Side-chain swaps in an antibody against Campylobacter acyl carrier protein

A serine at the tip of a helix is the landmark of this site on the target, acyl carrier protein from Campylobacter. Hydrophobic side chains and a glutamate follow it along the helix, with loops alongside. The binder is an antibody Fv. No experimental measurements are used, so all structures and binding effects are computational predictions.

Target sequence: MQEITEILQSVRGDIDFTNATNLVSDGIITSFDILQIVMKLEEEFDIEIEPQYIEPENFNSAKAIKEMIEKLKNAN

Starting antibody: VH: QVQLVQSGAEVKKPGASVKVSCKAFGYTFTDHMIHWVRQAPGQGLEWVGWILPDAGRTNYAQKFQGRVTMTRDTSISTAYMELSRLRSDDTAVYYCARMSNRYDPFDIWGQGTMVTVSS VL: DIQMTQSPSSVSASVGDRVTIACRASESIGNFLNWYQQRPGKAPQLLIYAAKNLESGVPSRFSGSGSGTDFTLTINSLQPEDFATYYCQQNEYLKATFGGGTKLEIK

Here is the predicted structure of the unmutated complex.
């Protein structure tokens, strides 16, 4: 969780991601931000985030992102 | 002045490839995605794909997967779209468009590049 | 993929008329719906972003409404320069799709 929050803050240092929700749904982060975040997550966790996973339900919170990453790591 | 300027019209034979360029002016090229959209004569707009200029990451519409390659050269603020194995139904005007980071509309469009594929 | 259905495909109207164009998404897209105007022989131009926000320089006779799946573009007091084709577009995150277009002809 701390690693994920650090990655998010490296892209948007102006946002407190600890309890933020609806990040994508409310336009708090942009599609450009999401792509930057995806690339950093892929590098940090040595995973591949396929396009079908890049959707609001997976990126609306740090918790949602963590759950998506754990799912992708376990699907090996 | 923010603008996208595209390369000139192309006439190609079936089976050939075409590479269209799109040069950005007046903004930081790496801060915005570039989308490609085509329009066959008398038809609607059809999304081809996008490129993220900083990283070079791409995503293509399934219809074009395997035939389209999008690239860029950040040193000259230029995006490219190459379409291979051309057929007559690829005849269209090809547009590049900048995506605004505010709700993701295409706020700046290139003038379009006519690609004609004929025998 | 999200499909965008636009209606009508064409409309003929007089200067001064009020024209309404509908756009429906196959699944909810919130407010992420954009409208473009394309005059003959020209590139498309952004009219409205996020369902209802007018792009800078767009005349106030244009307005957008709707959310979720059903959206509307309205032109009040139609002008001769409004002869064009209008497209709705969703761009949910990483995939864009356009409606089929509505050709507006001035009588």
């Amino acid at each position: 969780m701390q690693e994920i929050t650090e990655i998010l803050q490296s892209v948007r240092g102006d946002i407190d991601f600890t309890n933020a929700t609806n990040l994508v749904s409310d336009g708090i982060i942009t599609s450009f931000d999401i792509l930057q975040i995806v690339m950093k997550l892929e590098e940090e966790f040595d995973i591949e985030i396929e396009p079908q996973y890049i959707e609001p339900e997976n990126f609306n919170s740090a918790k949602a992102i963590k759950e998506m990453i754990e799912k992708l790591k376990n699907a090996n | 002045q923010v603008q996208l300027v595209q390369s000139g019209a192309e006439v190609k034979k079936p089976g050939a490839s075409v590479k269209v360029s799109c040069k950005a002016f007046g903004y930081t090229f790496t801060d915005h995605m570039i989308h490609w959209v085509r329009q066959a004569p008398g038809q609607g707009l059809e999304w081809v794909g996008w490129i993220l200029p900083d990283a070079g990451r791409t995503n293509y519409a399934q219809k074009f997967q395997g035939r389209v390659t999008m690239t860029r050269d950040t040193s000259i603020s230029t995006a490219y779209m190459e379409l291979s194995r051309l057929r007559s139904d690829d005849t269209a005007v090809y547009y590049c468009a900048r995506m605004s980071n505010r709700y993701d509309p295409f706020d700046i469009w290139g003038q379009g590049t006519m690609v004609t594929v004929s025998s | 993929d999200i499909q965008m259905t636009q209606s009508p495909s064409s409309v003929s109207a007089s200067v001064g008329d009020r024209v309404t164009i509908a756009c429906r998404a196959s699944e909810s897209i919130g407010n992420f719906l954009n409208w473009y105007q394309q005059r003959p022989g020209k590139a498309p131009q952004l009219l409205i972003y996020a369902a209802k926000n007018l792009e800078s320089g767009v005349p106030s006779r244009f307005s957008g409404s709707g959310s979720g799946t059903d959206f509307t573009l309205t032109i009040n007091s139609l002008q001769p320069e409004d002869f064009a084709t209008y497209y709705c577009q969703q761009n949910e995150y990483l995939k864009a799709t356009f409606g089929g277009g509505t050709k507006l002809e001035i009588k």

Numbering runs sequentially along each chain rather than following an antibody scheme. Antibody residues are marked VH or VL, and unmarked residues belong to the target. Each design is made from and compared with the parent sequence, the best one so far.

Initially, VH M33, VH W50, VH L52 and VH A55 together cover the target's F32, L35 and M39. VH R57 reaches M39, E42 and I49, and VH D104 hydrogen-bonds to S31. VL Y93 lies against V24 and P56, and VL L94 against L35 and I54.

What does VH R57→G / VL Y93→W do?

Prediction: Predicted affinity falls sharply. Glycine cannot reproduce the arginine's salt bridge to E42, hydrogen bond to the I49 backbone or contact with M39, while tryptophan adds bulk where tyrosine meets V24 and P56. The complex cannot be modelled reliably, so neither swap can be singled out.

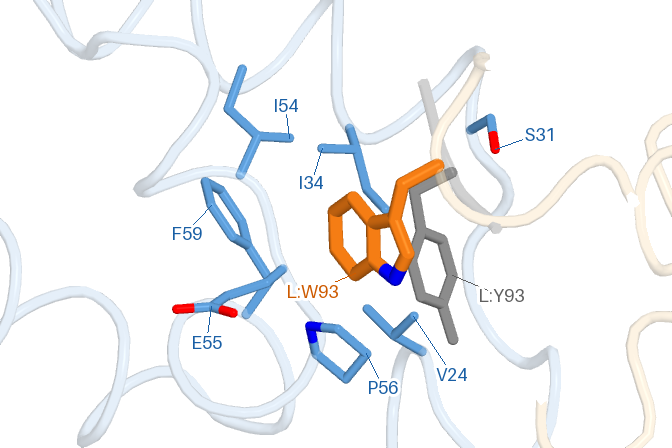
VL Y93→W is shown near V24, I54 and P56, with the old side chain gray, the new one orange and target residues blue. Only one of the repeated predictions is pictured each time, with dashes for its possible hydrogen bonds; some don't hold up in repeat predictions, and the text doesn't count them.

How does VL F32→R / VL Y93→S fare?

Prediction: Predicted binding is improved, and this design becomes the parent sequence. The phenylalanine only grazes V24 and S25, whereas arginine hydrogen-bonds to the V24 backbone. Serine gives up the tyrosine's packing and sits lightly against I54, E55 and P56. The new bond may outweigh that loss, or the smaller residue may fit better.

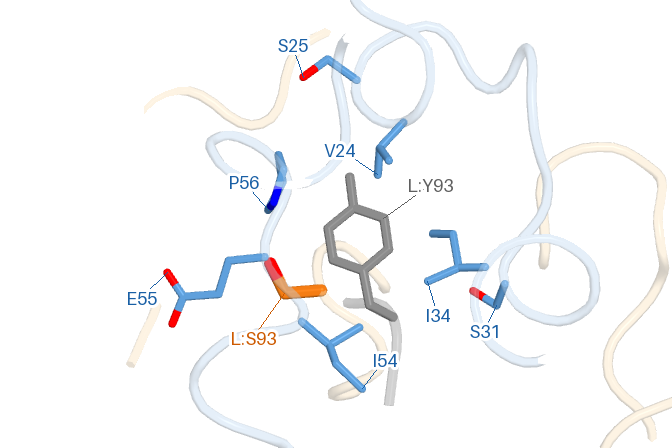
VL Y93→S is shown with target V24, I54, E55 and P56.

What follows from VH N101→Y / VH Y103→S?

Prediction: This is a much poorer predicted binder. At VH 101, asparagine brushes T30 and F32, but tyrosine brushes only T30. At VH 103, a ring resting on G27 gives way to a serine that just reaches T30. Glycine leaves its backbone accessible to a flat ring, so losing that fit plausibly contributes.

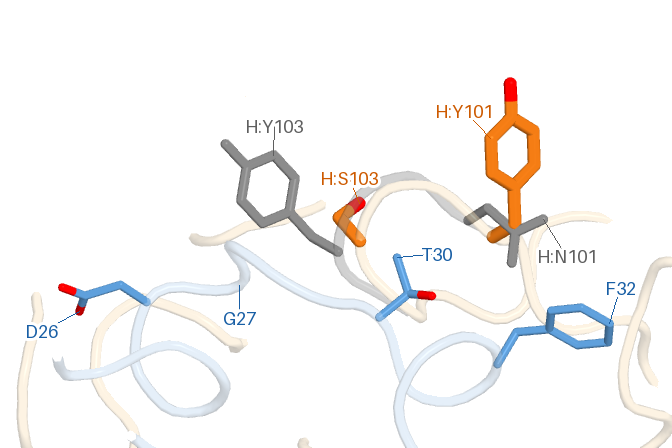
VH N101→Y / VH Y103→S is shown with target G27, T30 and F32.

Does VL R32→D / VL S93→Y help or hurt?

Prediction: The pair is predicted to be deleterious. The restored tyrosine lies against V24, E55 and P56, but aspartate loses the arginine's bond to the V24 backbone. A carboxylate cannot donate a hydrogen bond to a backbone carbonyl, and the added packing apparently fails to compensate.

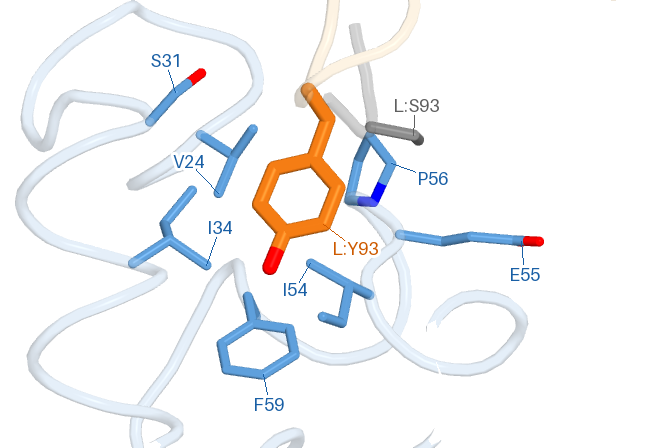
VL S93→Y is shown with target V24, E55 and P56.

What is the effect of VH R57→H / VH N101→G?

Prediction: Predicted binding is greatly reduced, and no dependable arrangement of the complex emerges. Histidine is shorter than arginine and mostly uncharged, so it probably cannot hold both E42 and the I49 backbone. Glycine also removes a side chain that skims T30 and F32.

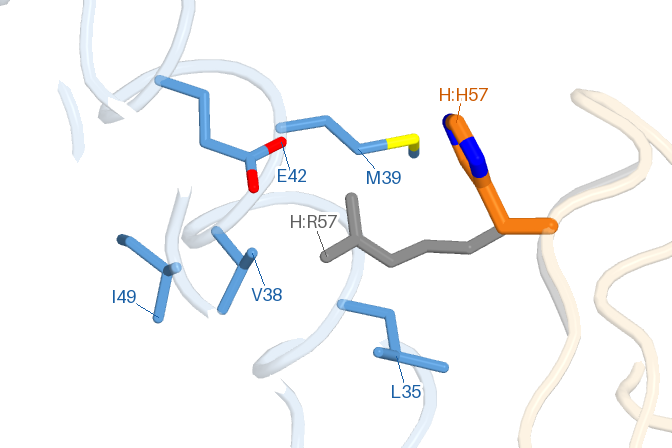
VH R57→H is laid onto the parent's pose beside target M39, E42 and I49.

What happens with VH R57→K alone?

Prediction: Predicted affinity falls steeply. Lysine keeps the salt bridge to E42 but loses the hydrogen bond to the I49 backbone. This single swap suggests that positive charge is insufficient here: arginine's broad guanidinium group can engage both partners at once, while lysine's amine serves only one.

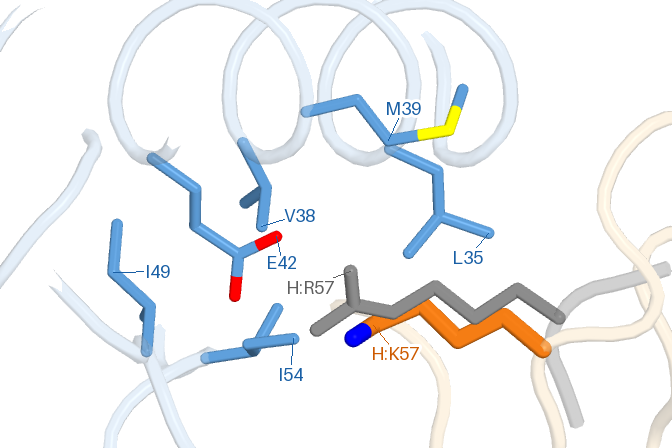
VH R57→K is shown with target M39, E42 and I49.

How does VH Y103→H / VL R32→T compare with the parent sequence?

Prediction: It is a poorer predicted binder. The tyrosine's contact with G27 and the arginine's bond to V24 both disappear, and neither replacement engages the target consistently. Both may be too short to reach this loop.

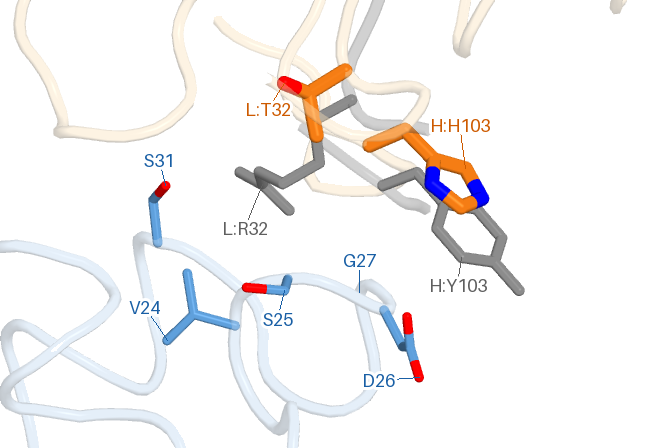
VH Y103→H / VL R32→T is shown with target V24, S25 and G27.

What comes of VH I34→M / VL K52→S?

Prediction: Predicted affinity rises, and both swaps enter the parent sequence. Neither position makes lasting contact with the target before or after, so the contacts do not explain the gain. An indirect effect on the antibody's loops is possible.

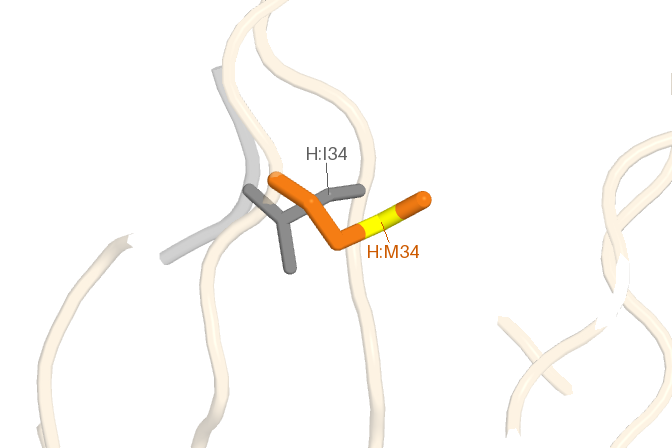
VH I34→M is shown with no target residue near enough to draw.

How does VH D104→S affect the design?

Prediction: The swap is predicted to be strongly deleterious. Aspartate nestles against S31 and hydrogen-bonds to both its side chain and its backbone. With serine, the antibody cannot be placed with confidence. A carboxylate suits the free backbone NH groups at the start of a helix, a role that a short, neutral hydroxyl probably cannot fill.

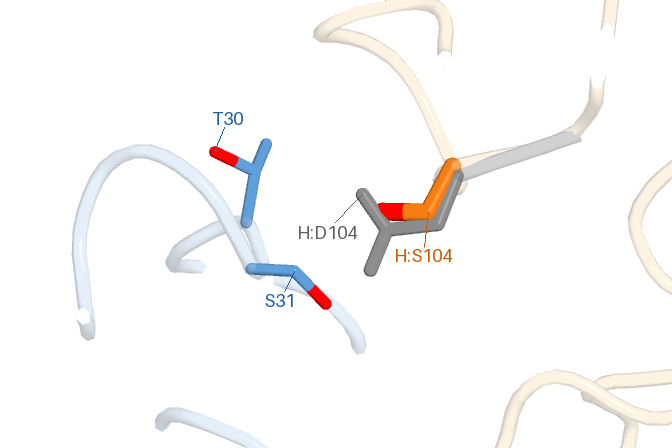
VH D104→S is laid onto the parent's pose beside target T30 and S31.

Where does VH N59→I / VL E92→I rank?

Prediction: Predicted binding is essentially unchanged, and the parent sequence stays. VH I59 fits more closely against P51 than asparagine does, VL I92 adds S25 to the glutamate's contact with P56, and VH D104 gains contact with T30. The extra packing brings no clear benefit, perhaps because these positions suit polar groups equally well.

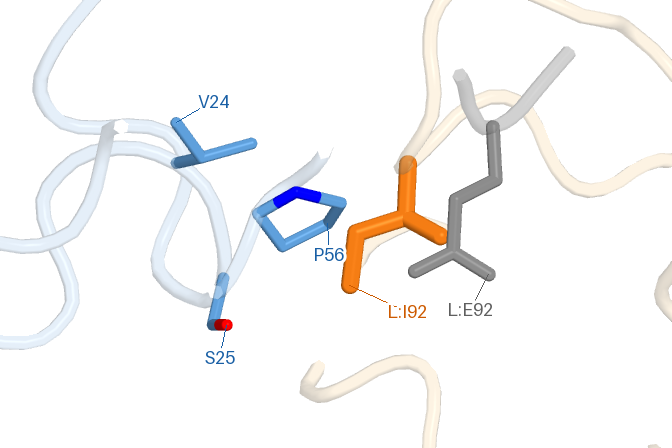
VL E92→I is shown with target V24, S25 and P56.

What does VL R32→K / VL E92→T change?

Prediction: Predicted binding is reduced. Arginine now bonds to the backbones of both V24 and S25, whereas lysine hardly reaches V24. Threonine loses the glutamate's contact with P56. Elsewhere, VH Y103 leaves G27, and VH D104 loses its packing and backbone bond at S31, suggesting that the disturbance spreads across the interface.

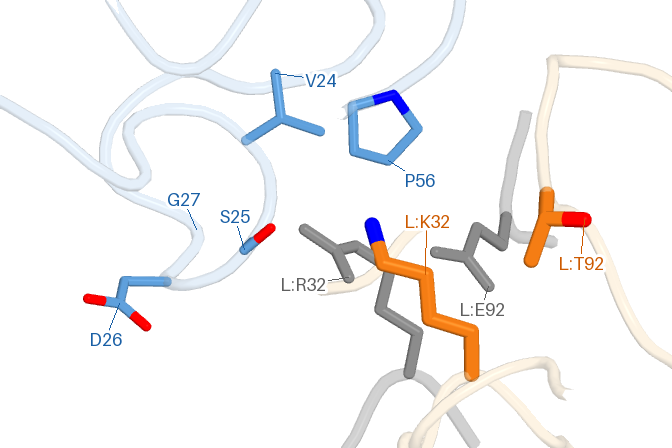
VL R32→K / VL E92→T is shown with target V24, S25 and P56.

What is expected of VL S93→D?

Prediction: Predicted affinity falls a long way. The serine's light contacts with I54, E55 and P56 vanish, and neighbouring VL L94 comes away from L35. Repulsion between the new carboxylate and E55 is a likely cause.

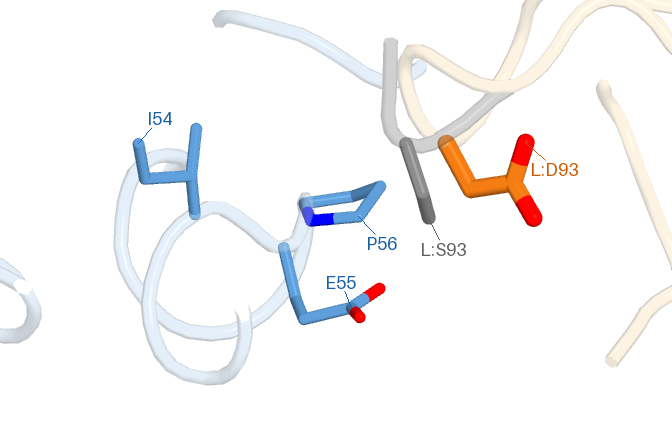
VL S93→D is shown with target I54, E55 and P56.

How does a design with VH Y103→E / VL R32→D perform?

Prediction: It is a far poorer predicted binder. Contact with G27 and the bonds to V24 and S25 go unreplaced. VH M33 and VH D104 also lose their packing against S31, and the latter its backbone bond. Two added negative charges probably sit badly near a loop containing D26.

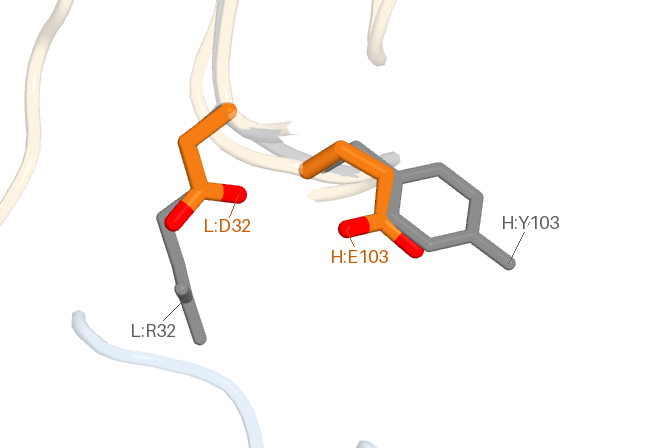
VH Y103→E / VL R32→D is shown with the parent laid onto the new pose and no target residue near enough to draw.

What results from VH M33→I?

Prediction: The swap is predicted to be beneficial and joins the parent sequence. Isoleucine meets S31, F32 and L35 just as methionine does, while VL L94 loses contact with I54. The contacts alone do not account for the gain, though a stiffer, branched side chain may fit this patch with less loss of flexibility.

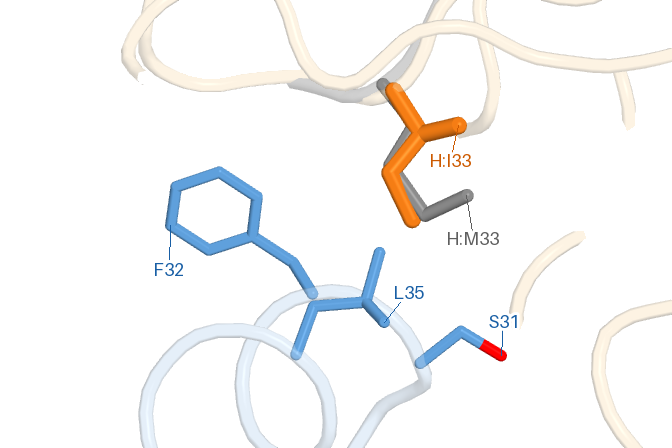
VH M33→I is shown with target S31, F32 and L35.

Does VH R57→M / VH N101→S help or hurt?

Prediction: Predicted binding is sharply reduced. Methionine only skims L35 and M39, making neither of the arginine's polar links to E42 and I49. Serine keeps the asparagine's faint contact with T30 but not F32. Given the lysine result, the missing arginine is the likelier cause.

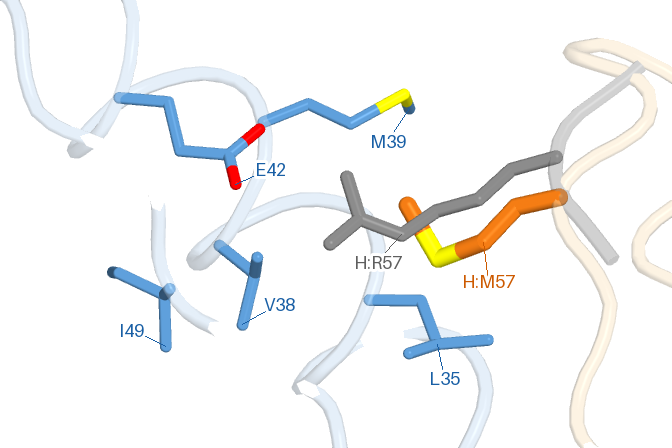
VH R57→M is shown with target L35, M39, E42 and I49.

How about VH R57→N / VH N59→L?

Prediction: The pair is predicted to be highly deleterious. In the parent sequence, these positions hold E42, I49 and P51, but the variant's placement is too uncertain to assign contacts. Asparagine is presumably too short, and lacks the charge, to replace arginine.

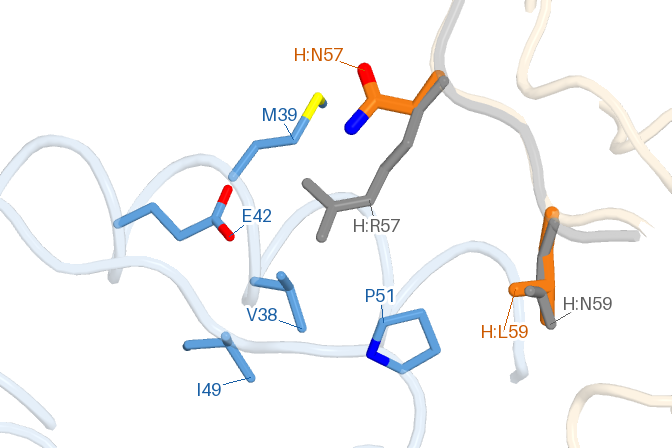
VH R57→N / VH N59→L is shown with target E42, I49 and P51.

What happens with VH W50→V / VH N101→F?

Prediction: Predicted affinity falls greatly, with no trustworthy model of the complex. Valine may leave a gap where tryptophan covers L35, and phenylalanine may crowd T30 and F32, which asparagine only brushes. Their separate effects are unknown.

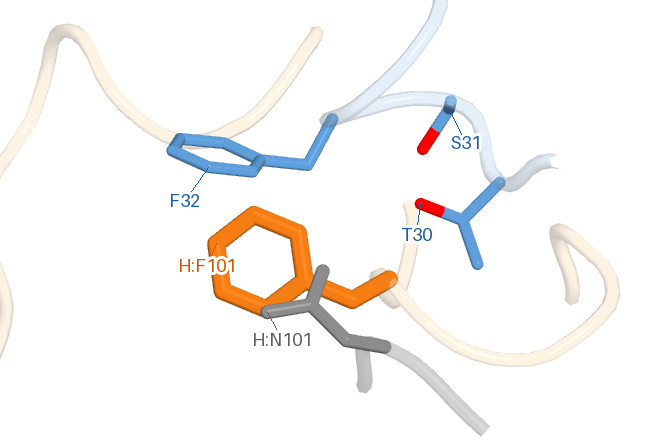
VH N101→F is shown with target T30, S31 and F32.

The best design overall carries VH M33→I / VH I34→M / VL F32→R / VL K52→S / VL Y93→S. It is a far better predicted binder than the starting antibody, and its interface is modelled with confidence.

Final antibody: VH: QVQLVQSGAEVKKPGASVKVSCKAFGYTFTDHIMHWVRQAPGQGLEWVGWILPDAGRTNYAQKFQGRVTMTRDTSISTAYMELSRLRSDDTAVYYCARMSNRYDPFDIWGQGTMVTVSS VL: DIQMTQSPSSVSASVGDRVTIACRASESIGNRLNWYQQRPGKAPQLLIYAASNLESGVPSRFSGSGSGTDFTLTINSLQPEDFATYYCQQNESLKATFGGGTKLEIK

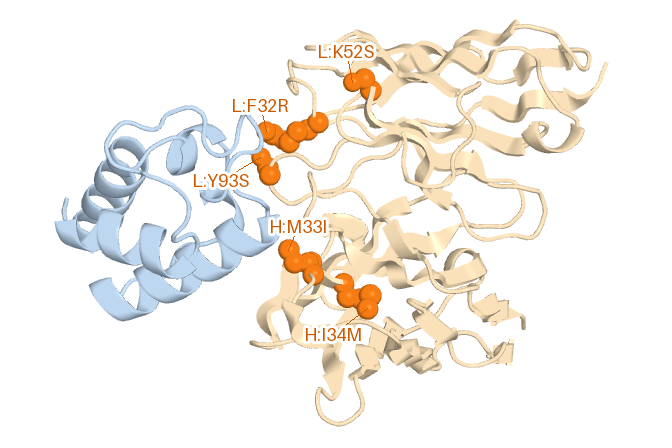
The final complex is shown with the target pale blue, the antibody pale orange and side chains that differ from the start as orange spheres.

Against this target, the predictions favor two polar anchors: arginine at VH 57, joining E42 to the I49 backbone, and aspartate at VH 104, holding S31. Between them, they favor hydrophobic cover for F32, L35 and M39, with isoleucine preferred to methionine at VH 33. VH W50, VH L52, VH A55 and VL L94 complete that cover, though none is varied alone.

Along the target's loops, the predictions favor arginine at VL 32 for the V24 backbone, tyrosine at VH 103 near G27 and a small, neutral serine at VL 93, largely on evidence from paired swaps. VH 59 and VL 92, beside P51 and P56, accept isoleucines together without clear gain. The changes to avoid are replacing either anchor, even arginine with lysine, shortening the side chains that reach the loop from V24 to G27, and placing acidic residues at VL 93 or, less certainly, VL 32 and VH 103.